Client: The target is a ChrR-like cupin domain-containing protein from a Planctomycetota bacterium: MDLPDVDWKTTSWPGVRLAFLADRDDGSACVLIDMAPGVSYPEHRHRGVEEVLVVRGSYSDDGGEHLAGSFQRNEADTSHHPVAGPDGALLLAWSDQGIEVLEDSAPTADSVAGAADGE

The starting design is a 71-residue minibinder: QNFDVEVQQSIGLSIEETIIDLEKFAKRLKEILKDAKKKYKKSKKKKLFELIEILIELIEYIIEILKQLKQ

Structure prediction before any mutation:
Amino acid sequence: MDLPDVDWKTTSWPGVRLAFLADRDDGSACVLIDMAPGVSYPEHRHRGVEEVLVVRGSYSDDGGEHLAGSFQRNEADTSHHPVAGPDGALLLAWSDQGIEVLEDSAPTADSVAGAADGE
Amino acid sequence: QNFDVEVQQSIGLSIEETIIDLEKFAKRLKEILKDAKKKYKKSKKKKLFELIEILIELIEYIIEILKQLKQ
């Protein structure tokens, strides 16, 4: 299965990579999110509307399991804690105003753009 | 890999609401692509164009399926 050949940025969250397709002056962004199998995206609160299309794989949260082809709208001030399914998740997201990561005991909040050479 | 043939209505959204949101998403991607084409500079930008085009096609395919389910 081929990942898109774009400018993937590693994050401080193990197994999560981001590719910004656009970052607009009004604070909105369009992002691809690549999550390895079983990996968590940190629990976060949405500052504006977030729209997510599952391009490949799956993820789950309190709303259930979201398979490829599914679409979710997360309203401002909601939060969730996505976990990628057994085949990982490739997500296409539109975010109006970004997110606020929620620290719930800070398991690994100390890396931002650390090299992913450990893969 | 085919992007899945199974279309799922998201929890909390009707099929109509999902179609509207996806149409807006596709329009935003088309605007992103148009802006990128005005600023083409390097071969890496060609791969980005191809990716955005594929994503637009995927969204439009999903919209078509949803419209058939709505009828």
């Amino acid at each position: 299965m081929d990942l898109p050949d774009v400018d993937w940025k590693t994050t401080s969250w193990p197994g999560v990579r981001l590719a910004f397709l656009a970052d607009r002056d009004d604070g909105s962004a369009c992002v691809l999110i690549d999550m390895a199998p079983g990996v968590s995206y940190p629990e976060h609160r949405h500052r504006g509307v977030e729209e997510v299309l599952v391009v490949r794989g799956s993820y789950s949260d309190d709303g259930g399991e979201h398979l490829a082809g599914s679409f979710q709208r997360n309203e401002a001030d909601t939060s969730h804690h996505p976990v990628a399914g057994p085949d990982g998740a490739l997500l296409l997201a539109w975010s109006d105003q970004g997110i606020e990561v929620l620290e719930d005991s800070a398991p690994t909040a100390d890396s931002v753009a650390g090299a992913a050479d450990g893969e | 890999q085919n992007f899945d043939v199974e279309v799922q209505q998201s929890i909390g959204l009707s099929i109509e609401e999902t179609i509207i949101d996806l149409e807006k998403f596709a329009k935003r991607l088309k605007e992103i692509l148009k802006d990128a084409k005005k600023k083409y500079k390097k071969s890496k930008k060609k791969k980005l164009f191809e990716l955005i085009e594929i994503l637009i096609e995927l969204i439009e395919y999903i919209i078509e399926i949803l419209k058939q389910l709505k009828q």

How does it sit?

Consultant: All structures and binding changes here are computed predictions, not observations. Two binder helices cover a largely hydrophobic face of the target's strands, including Leu21, Leu32, Leu53, Phe71, Leu92 and Trp94, while the binder's N-terminal loop runs past the target's Ala68 and Gly69. Each candidate carries changes to the binder and is compared with the template, the best design so far.

Client: What do Glu6Ile, Glu31Ala and Ile59Met do?

Consultant: Predicted affinity is essentially unchanged, so the starting design remains the template. In helix 2, Met59 settles against the target's Leu53, which isoleucine only grazes. Loop position 6 stays marginal, and position 31 makes no lasting contact.

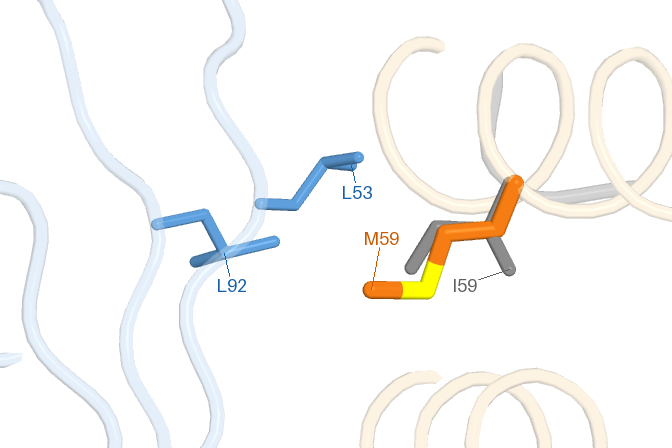
Ile59Met near the target's Leu53 and Leu92, with the old side chain gray, the new one orange and target residues blue. Dashes in these pictures mark polar contacts in a single prediction; the discussion ignores those that don't recur across predictions.

Client: And Phe25Tyr, Ile32Ala and Leu48Lys?

Consultant: The modelled interaction gets much weaker. In helix 1, Tyr25 hydrogen-bonds to the target's backbone at Leu92, Ala93 and Trp94, but loses phenylalanine's contact with Cys30. Ala32 gives up the target's Ala22 and Cys30 for Trp94, and Lys48 brings a charge beside its Leu21. The new hydrogen bonds may not repay the cost of burying polar groups.

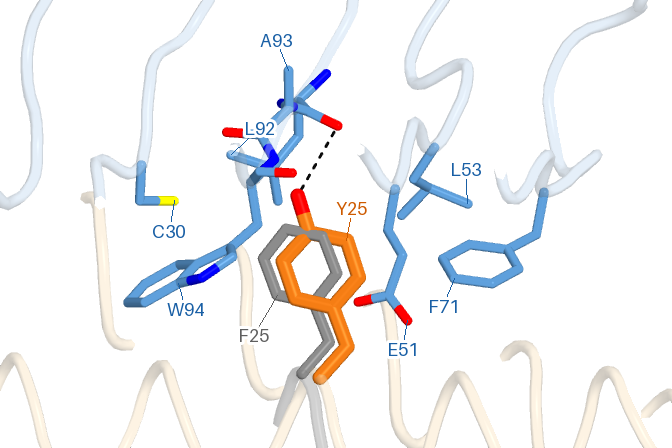
Phe25Tyr among the target's Cys30, Leu92, Ala93 and Trp94.

Client: How about Phe3Leu, Leu55Lys and Leu58Ser?

Consultant: This is a far poorer predicted binder, with no reliable placement. In the template, helix 2's Leu55 meets the target's Leu32 and Leu92, and Leu58 meets its Val55. Charged or polar replacements plausibly suit that greasy surface badly.

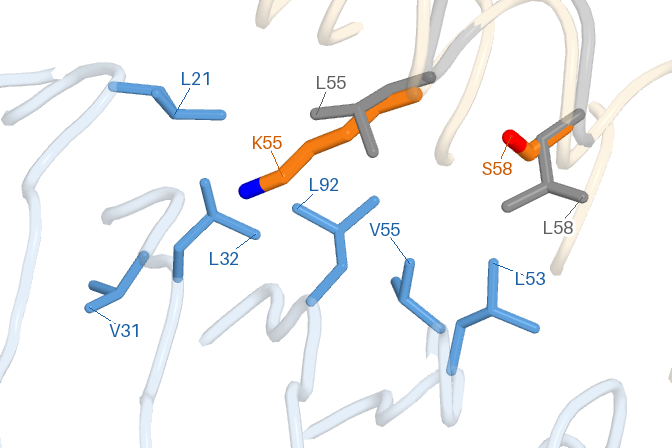
Leu55Lys and Leu58Ser laid onto the earlier pose, near the target's Leu32, Val55 and Leu92.

Client: What about Leu13Asp, Asp21Glu and Glu31Asp?

Consultant: The modelled interaction holds about level. Asp13 loses leucine's contact with the target's Phe71, and Asp31 just brushes its Arg24. In helix 1, Glu21 behaves like aspartate, forming a salt bridge with the target's Arg73 while sitting near the like-charged Glu51.

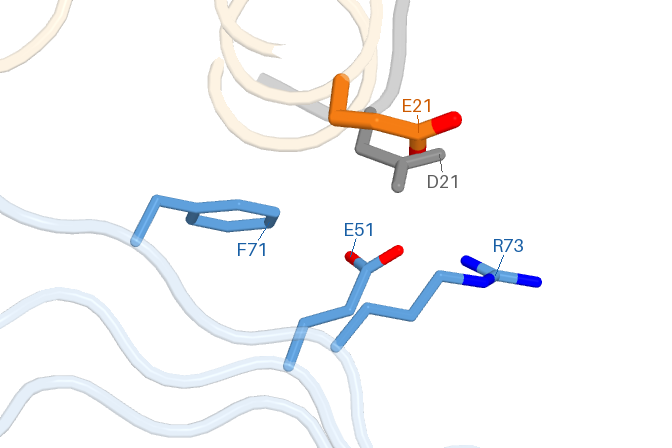
Asp21Glu beside the target's Glu51, Phe71 and Arg73.

Client: Suppose we take Asp21Ser, Leu29Met and Leu51His?

Consultant: Predicted affinity decreases. Ser21 loses the bridge to the target's Arg73, while Met29 gains contact with its Cys30. In helix 2, His51 hydrogen-bonds to the backbone of the target's Pro4 but lets go of Leu21 and Leu32, perhaps a poor trade for hydrophobic burial.

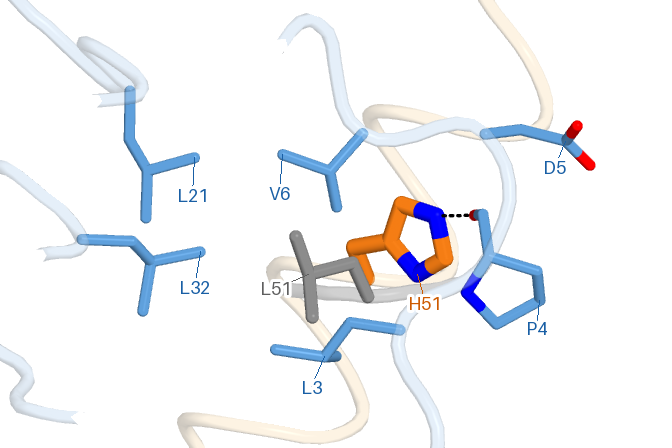
Leu51His near the target's Pro4, Val6, Leu21 and Leu32.

Client: What happens with Asp4Glu, Leu22Glu and Leu55His?

Consultant: They are predicted to destabilize the complex greatly, leaving its arrangement uncertain. Helix 1's Leu22 normally rests on the target's Phe71, and Leu55 on its leucines, so both hydrophobic contacts would receive polar side chains. Asp4 has no stable contact to lose.

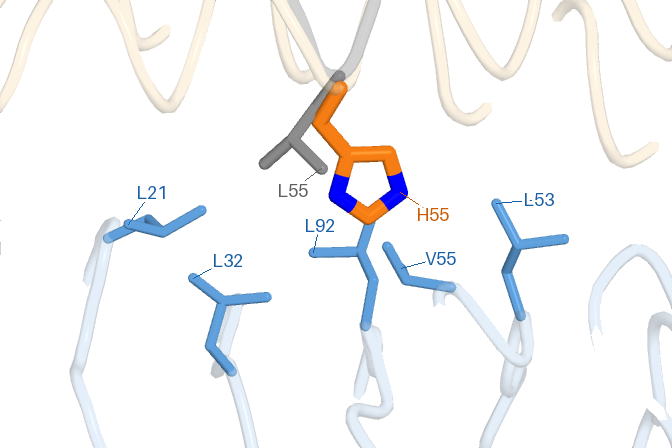
Leu55His laid onto the earlier pose, near the target's Leu32 and Leu92.

Client: And Asp4Leu, Leu48Arg and Leu55Val?

Consultant: The modelled interaction gets weaker. Position 4 stays free, and Arg48 keeps leucine's contact with the target's Leu21. Val55 touches the target's Leu21 and Leu92 but no longer Leu32, suggesting that reach matters as well as hydrophobicity.

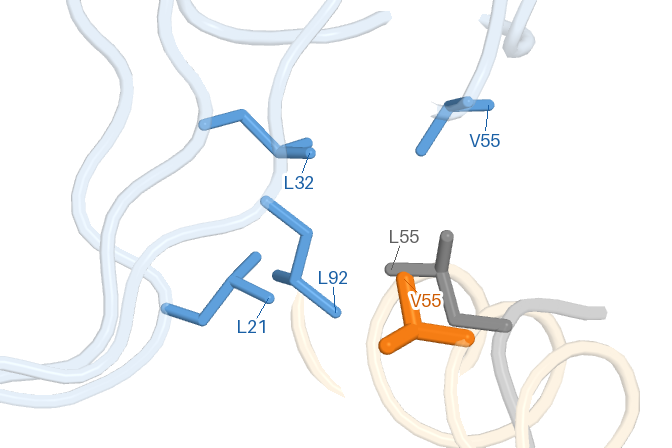
Leu55Val among the target's Leu21, Leu32 and Leu92.

Client: How do Asp21Trp, Arg28Trp and Leu55Ile fare?

Consultant: Predicted affinity decreases sharply, and the binder's position is unresolved. In the template, helix 1's Arg28 pairs with the target's Glu51 and lies against its Trp94. Tryptophans at 21 and 28 cannot form the original salt bridges, and isoleucine alters the shape at 55. Any of these could contribute.

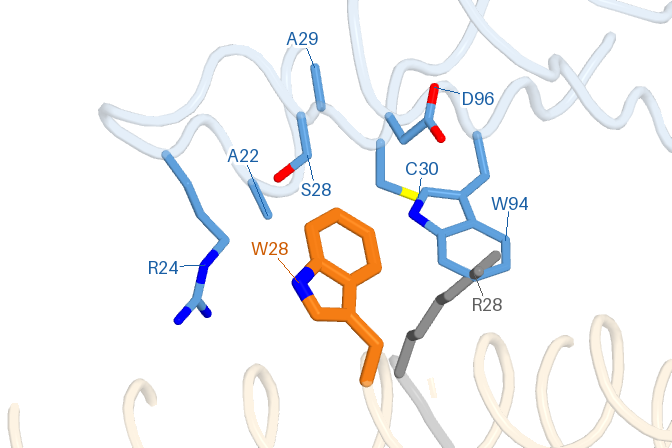
Arg28Trp near the target's Arg24, Cys30 and Trp94.

Client: What about Glu6Thr, Ser14Thr and Asp21Tyr?

Consultant: Predicted affinity increases, and this candidate becomes the template. Tyr21 lies against the target's Phe71 and Arg73, giving up a salt bridge but removing the charge near Glu51. Aromatic rings generally suit such neighbors. Thr6 gains a backbone-to-backbone hydrogen bond with the target's Ala68, and the binder's Val5 and Gln8 gain contacts nearby. Thr14 stays free. The credit cannot be assigned to one change.

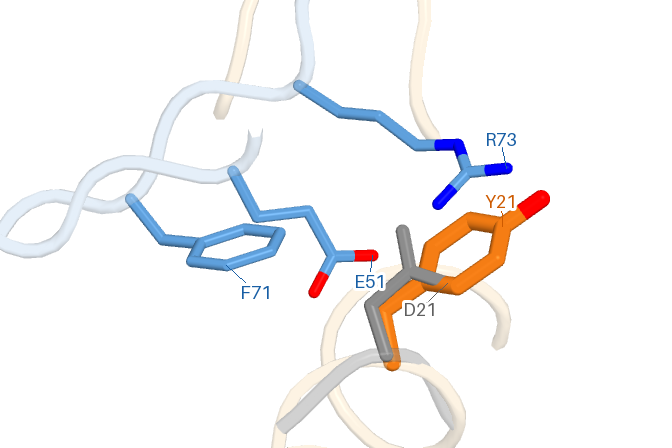
Asp21Tyr beside the target's Glu51, Phe71 and Arg73.

Client: From there, what do Tyr21Ala, Leu22Phe and Arg28Trp give?

Consultant: A much poorer predicted binder, lacking a dependable pose. Alanine removes the ring lying against the target's Phe71 and Arg73, Phe22 may crowd Phe71, and Trp28 cannot pair with the target's Glu51.

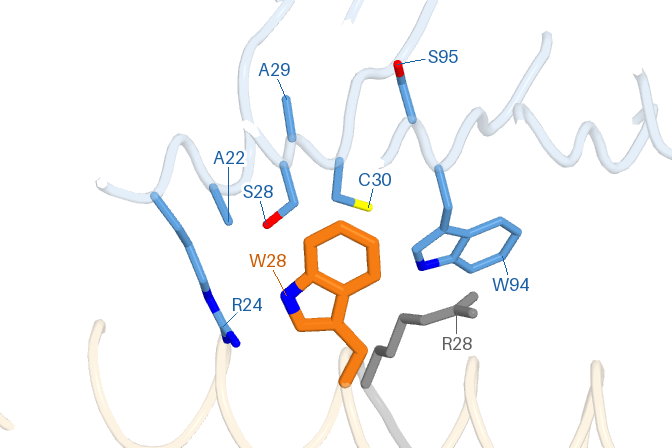
Arg28Trp with the target's Ala22, Arg24 and Trp94.

Client: And Leu29Gln, Ile32Gly and Ile59Phe?

Consultant: The modelled interaction gets far weaker, with no trustworthy geometry. Glycine removes the side chain covering the target's Ala22 and Cys30, and may loosen helix 1. Gln29 adds polarity near the target's Leu21 and Leu92, while Phe59 adds bulk at its Leu53.

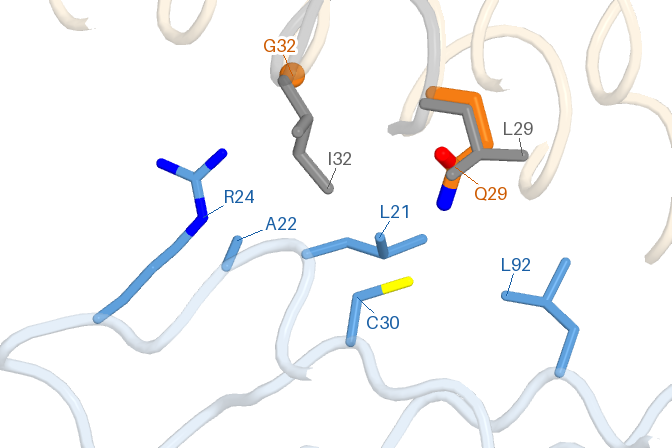
Ile32Gly and Leu29Gln laid onto the earlier pose, near the target's Leu21, Ala22 and Cys30.

Client: How about Arg28Asp, Ile32Tyr and Leu58Ile?

Consultant: Together they are predicted to destabilize the complex substantially. Asp28 keeps touching the target's Trp94 and gains a backbone hydrogen bond to Arg24, but the Glu51 salt bridge goes. Tyr32 loses the target's Cys30, and Ile58 leaves its Leu53 and Val55 for Met1. The loop's hydrogen bond to the target's Ala68 also disappears.

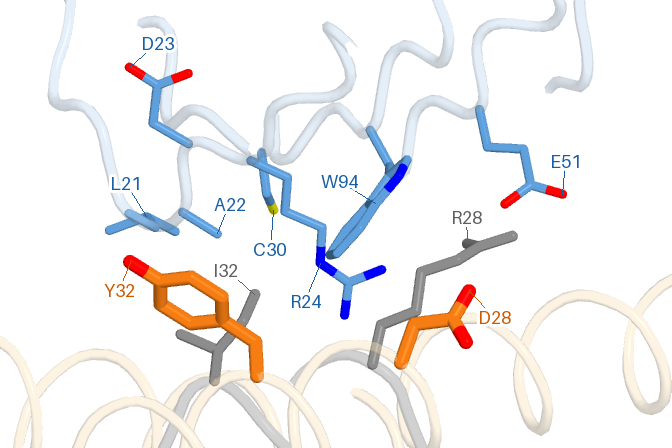
Ile32Tyr and Arg28Asp near the target's Ala22, Arg24, Glu51 and Trp94.

Client: What follows from Thr6Tyr, Ile32Trp and Leu48Ile?

Consultant: Predicted affinity decreases. Tyr6 loses the backbone bond to the target's Ala68. Trp32 hydrogen-bonds to the target's Asp23 backbone but leaves Cys30, so a large ring may fit less well than isoleucine. Ile48 makes firmer contact with the target's Leu21, apparently without compensating.

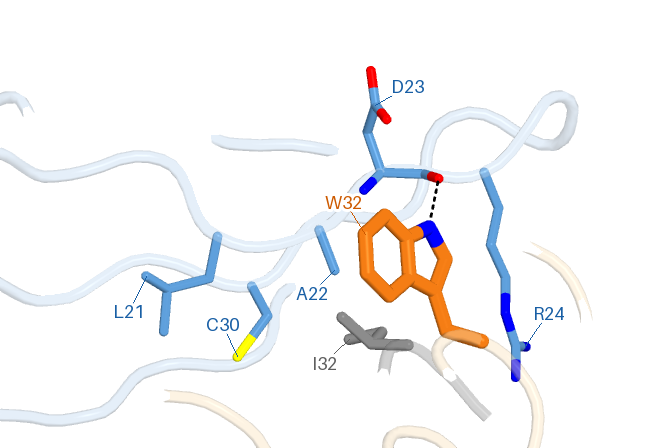
Ile32Trp near the target's Ala22, Asp23 and Cys30.

Client: And Val7Ile, Leu22Ser and Arg28Leu?

Consultant: The modelled interaction gets considerably weaker. Leu28 retains the target's Trp94 but cannot bridge to Glu51, hinting that hydrophobic contact alone is insufficient there. Ser22 scarcely reaches the target's Phe71, and Ile7 loses a faint contact with its Gly69.

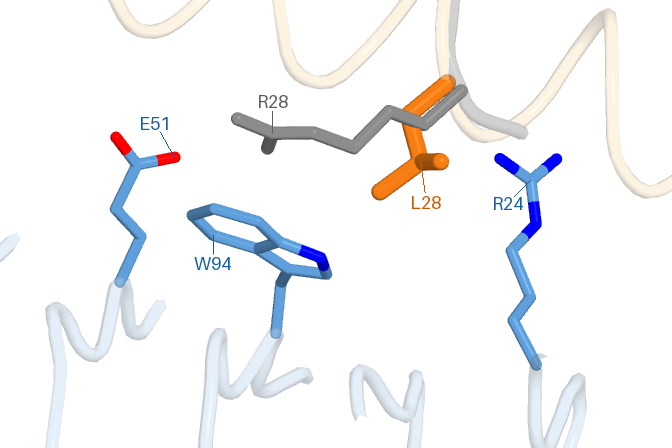
Arg28Leu beside the target's Glu51 and Trp94.

Client: What about Phe25Val, Arg28Met and Leu55Tyr?

Consultant: Predicted affinity decreases steeply, and no convincing pose emerges. Valine is probably too small to span the target's Cys30, Leu92 and Trp94 as Phe25 does. Met28 lacks arginine's charge, and Tyr55 may overfill the space by the target's Leu32, Val55 and Leu92.

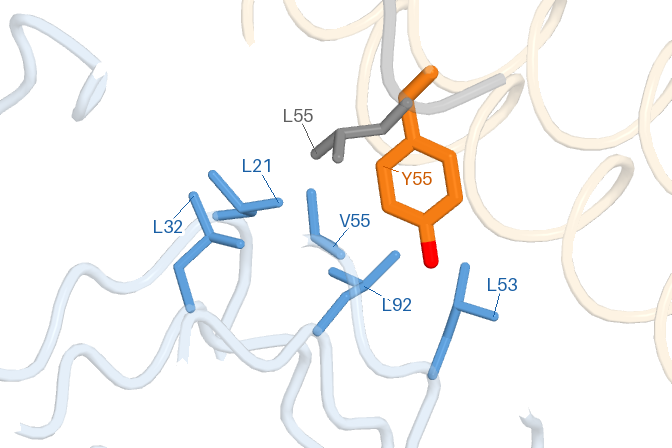
Leu55Tyr laid onto the earlier pose, near the target's Leu32, Val55 and Leu92.

Client: How do Phe25Tyr, Leu58Ile and Ile62Ala compare?

Consultant: They make a far poorer predicted binder whose placement is doubtful. Tyr25 adds a hydroxyl to a mostly hydrophobic site. In helix 2, the other changes reshape or shorten side chains covering the target's Leu53, which could leave it less well buried.

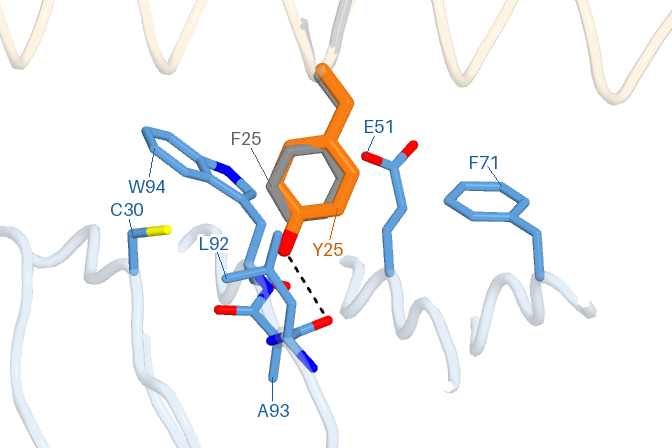
Phe25Tyr with the target's Cys30, Glu51, Leu92 and Trp94.

Client: And Gln8Trp, Tyr21Asp and Arg28Phe?

Consultant: These are predicted to destabilize the complex severely, with no well-defined arrangement. In the template, loop residue Gln8 hydrogen-bonds to the target's backbone at Glu65 and Leu67, which tryptophan is unlikely to reproduce. Asp21 restores the charge near the target's Glu51, while Phe28 removes Glu51's positive partner.

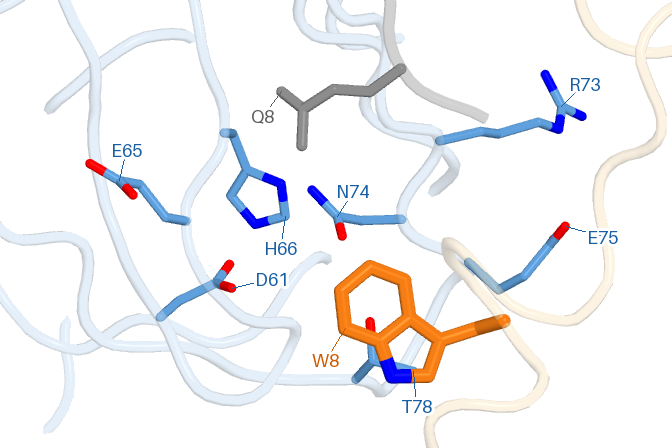
Gln8Trp laid onto the earlier pose, near the target's Glu65, His66 and Arg73.

Client: What do Lys47Asn, Glu50Lys and Lys70Leu do?

Consultant: The modelled interaction gets stronger, making this the template. In helix 2, Asn47 keeps lysine's contact with the target's Asp5, adds a hydrogen bond to its backbone and reaches Pro4. Lys50 also meets the target's Pro4, where glutamate has no lasting contact, while Leu70 stays off the interface. The binder's Phe3 and Ile54 pick up the target's Met1 and Leu3, so a better hold on that N-terminal loop may explain the gain.

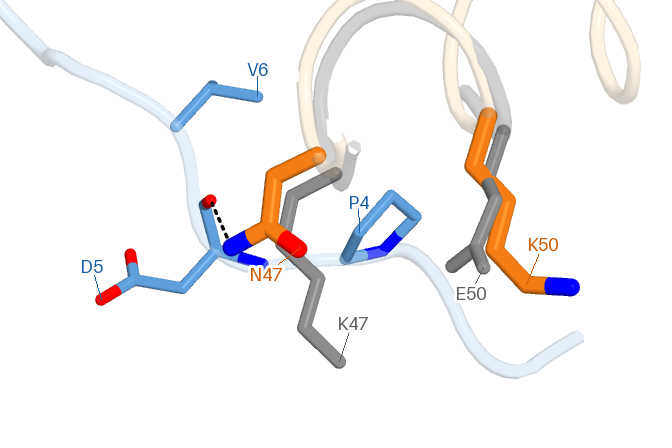
Lys47Asn and Glu50Lys beside the target's Pro4, Asp5 and Val6.

Client: Which design is best overall?

Consultant: That last candidate, a far better predicted binder than the start, with a confidently modelled interface. It carries Glu6Thr, Ser14Thr, Asp21Tyr, Lys47Asn, Glu50Lys and Lys70Leu: QNFDVTVQQSIGLTIEETIIYLEKFAKRLKEILKDAKKKYKKSKKKNLFKLIEILIELIEYIIEILKQLLQ

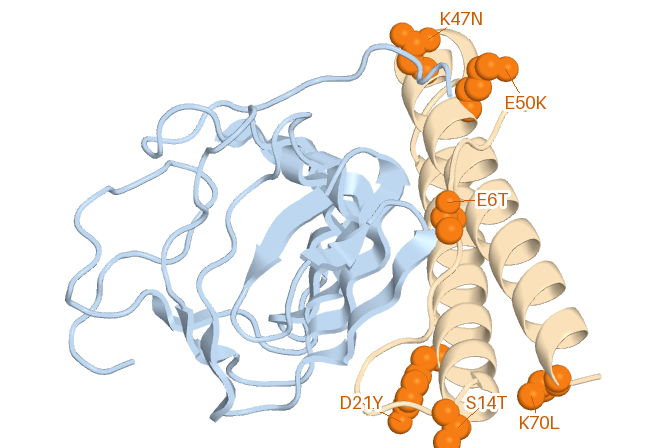
The final complex, with the target pale blue, the binder pale orange and side chains that differ from the start as orange spheres.

Client: So what does this target want?

Consultant: Changes come in groups, so individual preferences are inferences. The predictions favor keeping a closely fitted hydrophobic core: the binder's Phe25 against the target's Cys30, Leu92 and Trp94, Leu22 against Phe71, Ile32 against Ala22 and Cys30, and Leu51, Leu55, Leu58 and Ile62 along the target's Leu32, Leu53 and Val55. They also favor the binder's Arg28, which supplies both a charge for the target's Glu51 and contact with Trp94.

At the edges, they favor tyrosine at binder position 21, though the tryptophan candidate fares badly. The binder's Thr6 and Gln8 usefully engage the target's backbone around Leu67 and Ala68, while Asn47 and Lys50 suit its N-terminal loop.

They argue against losing Arg28, putting polar groups in the core, or shrinking or enlarging core side chains. Even swapping Leu55 or Leu58 for isoleucine appears only in much poorer predicted binders.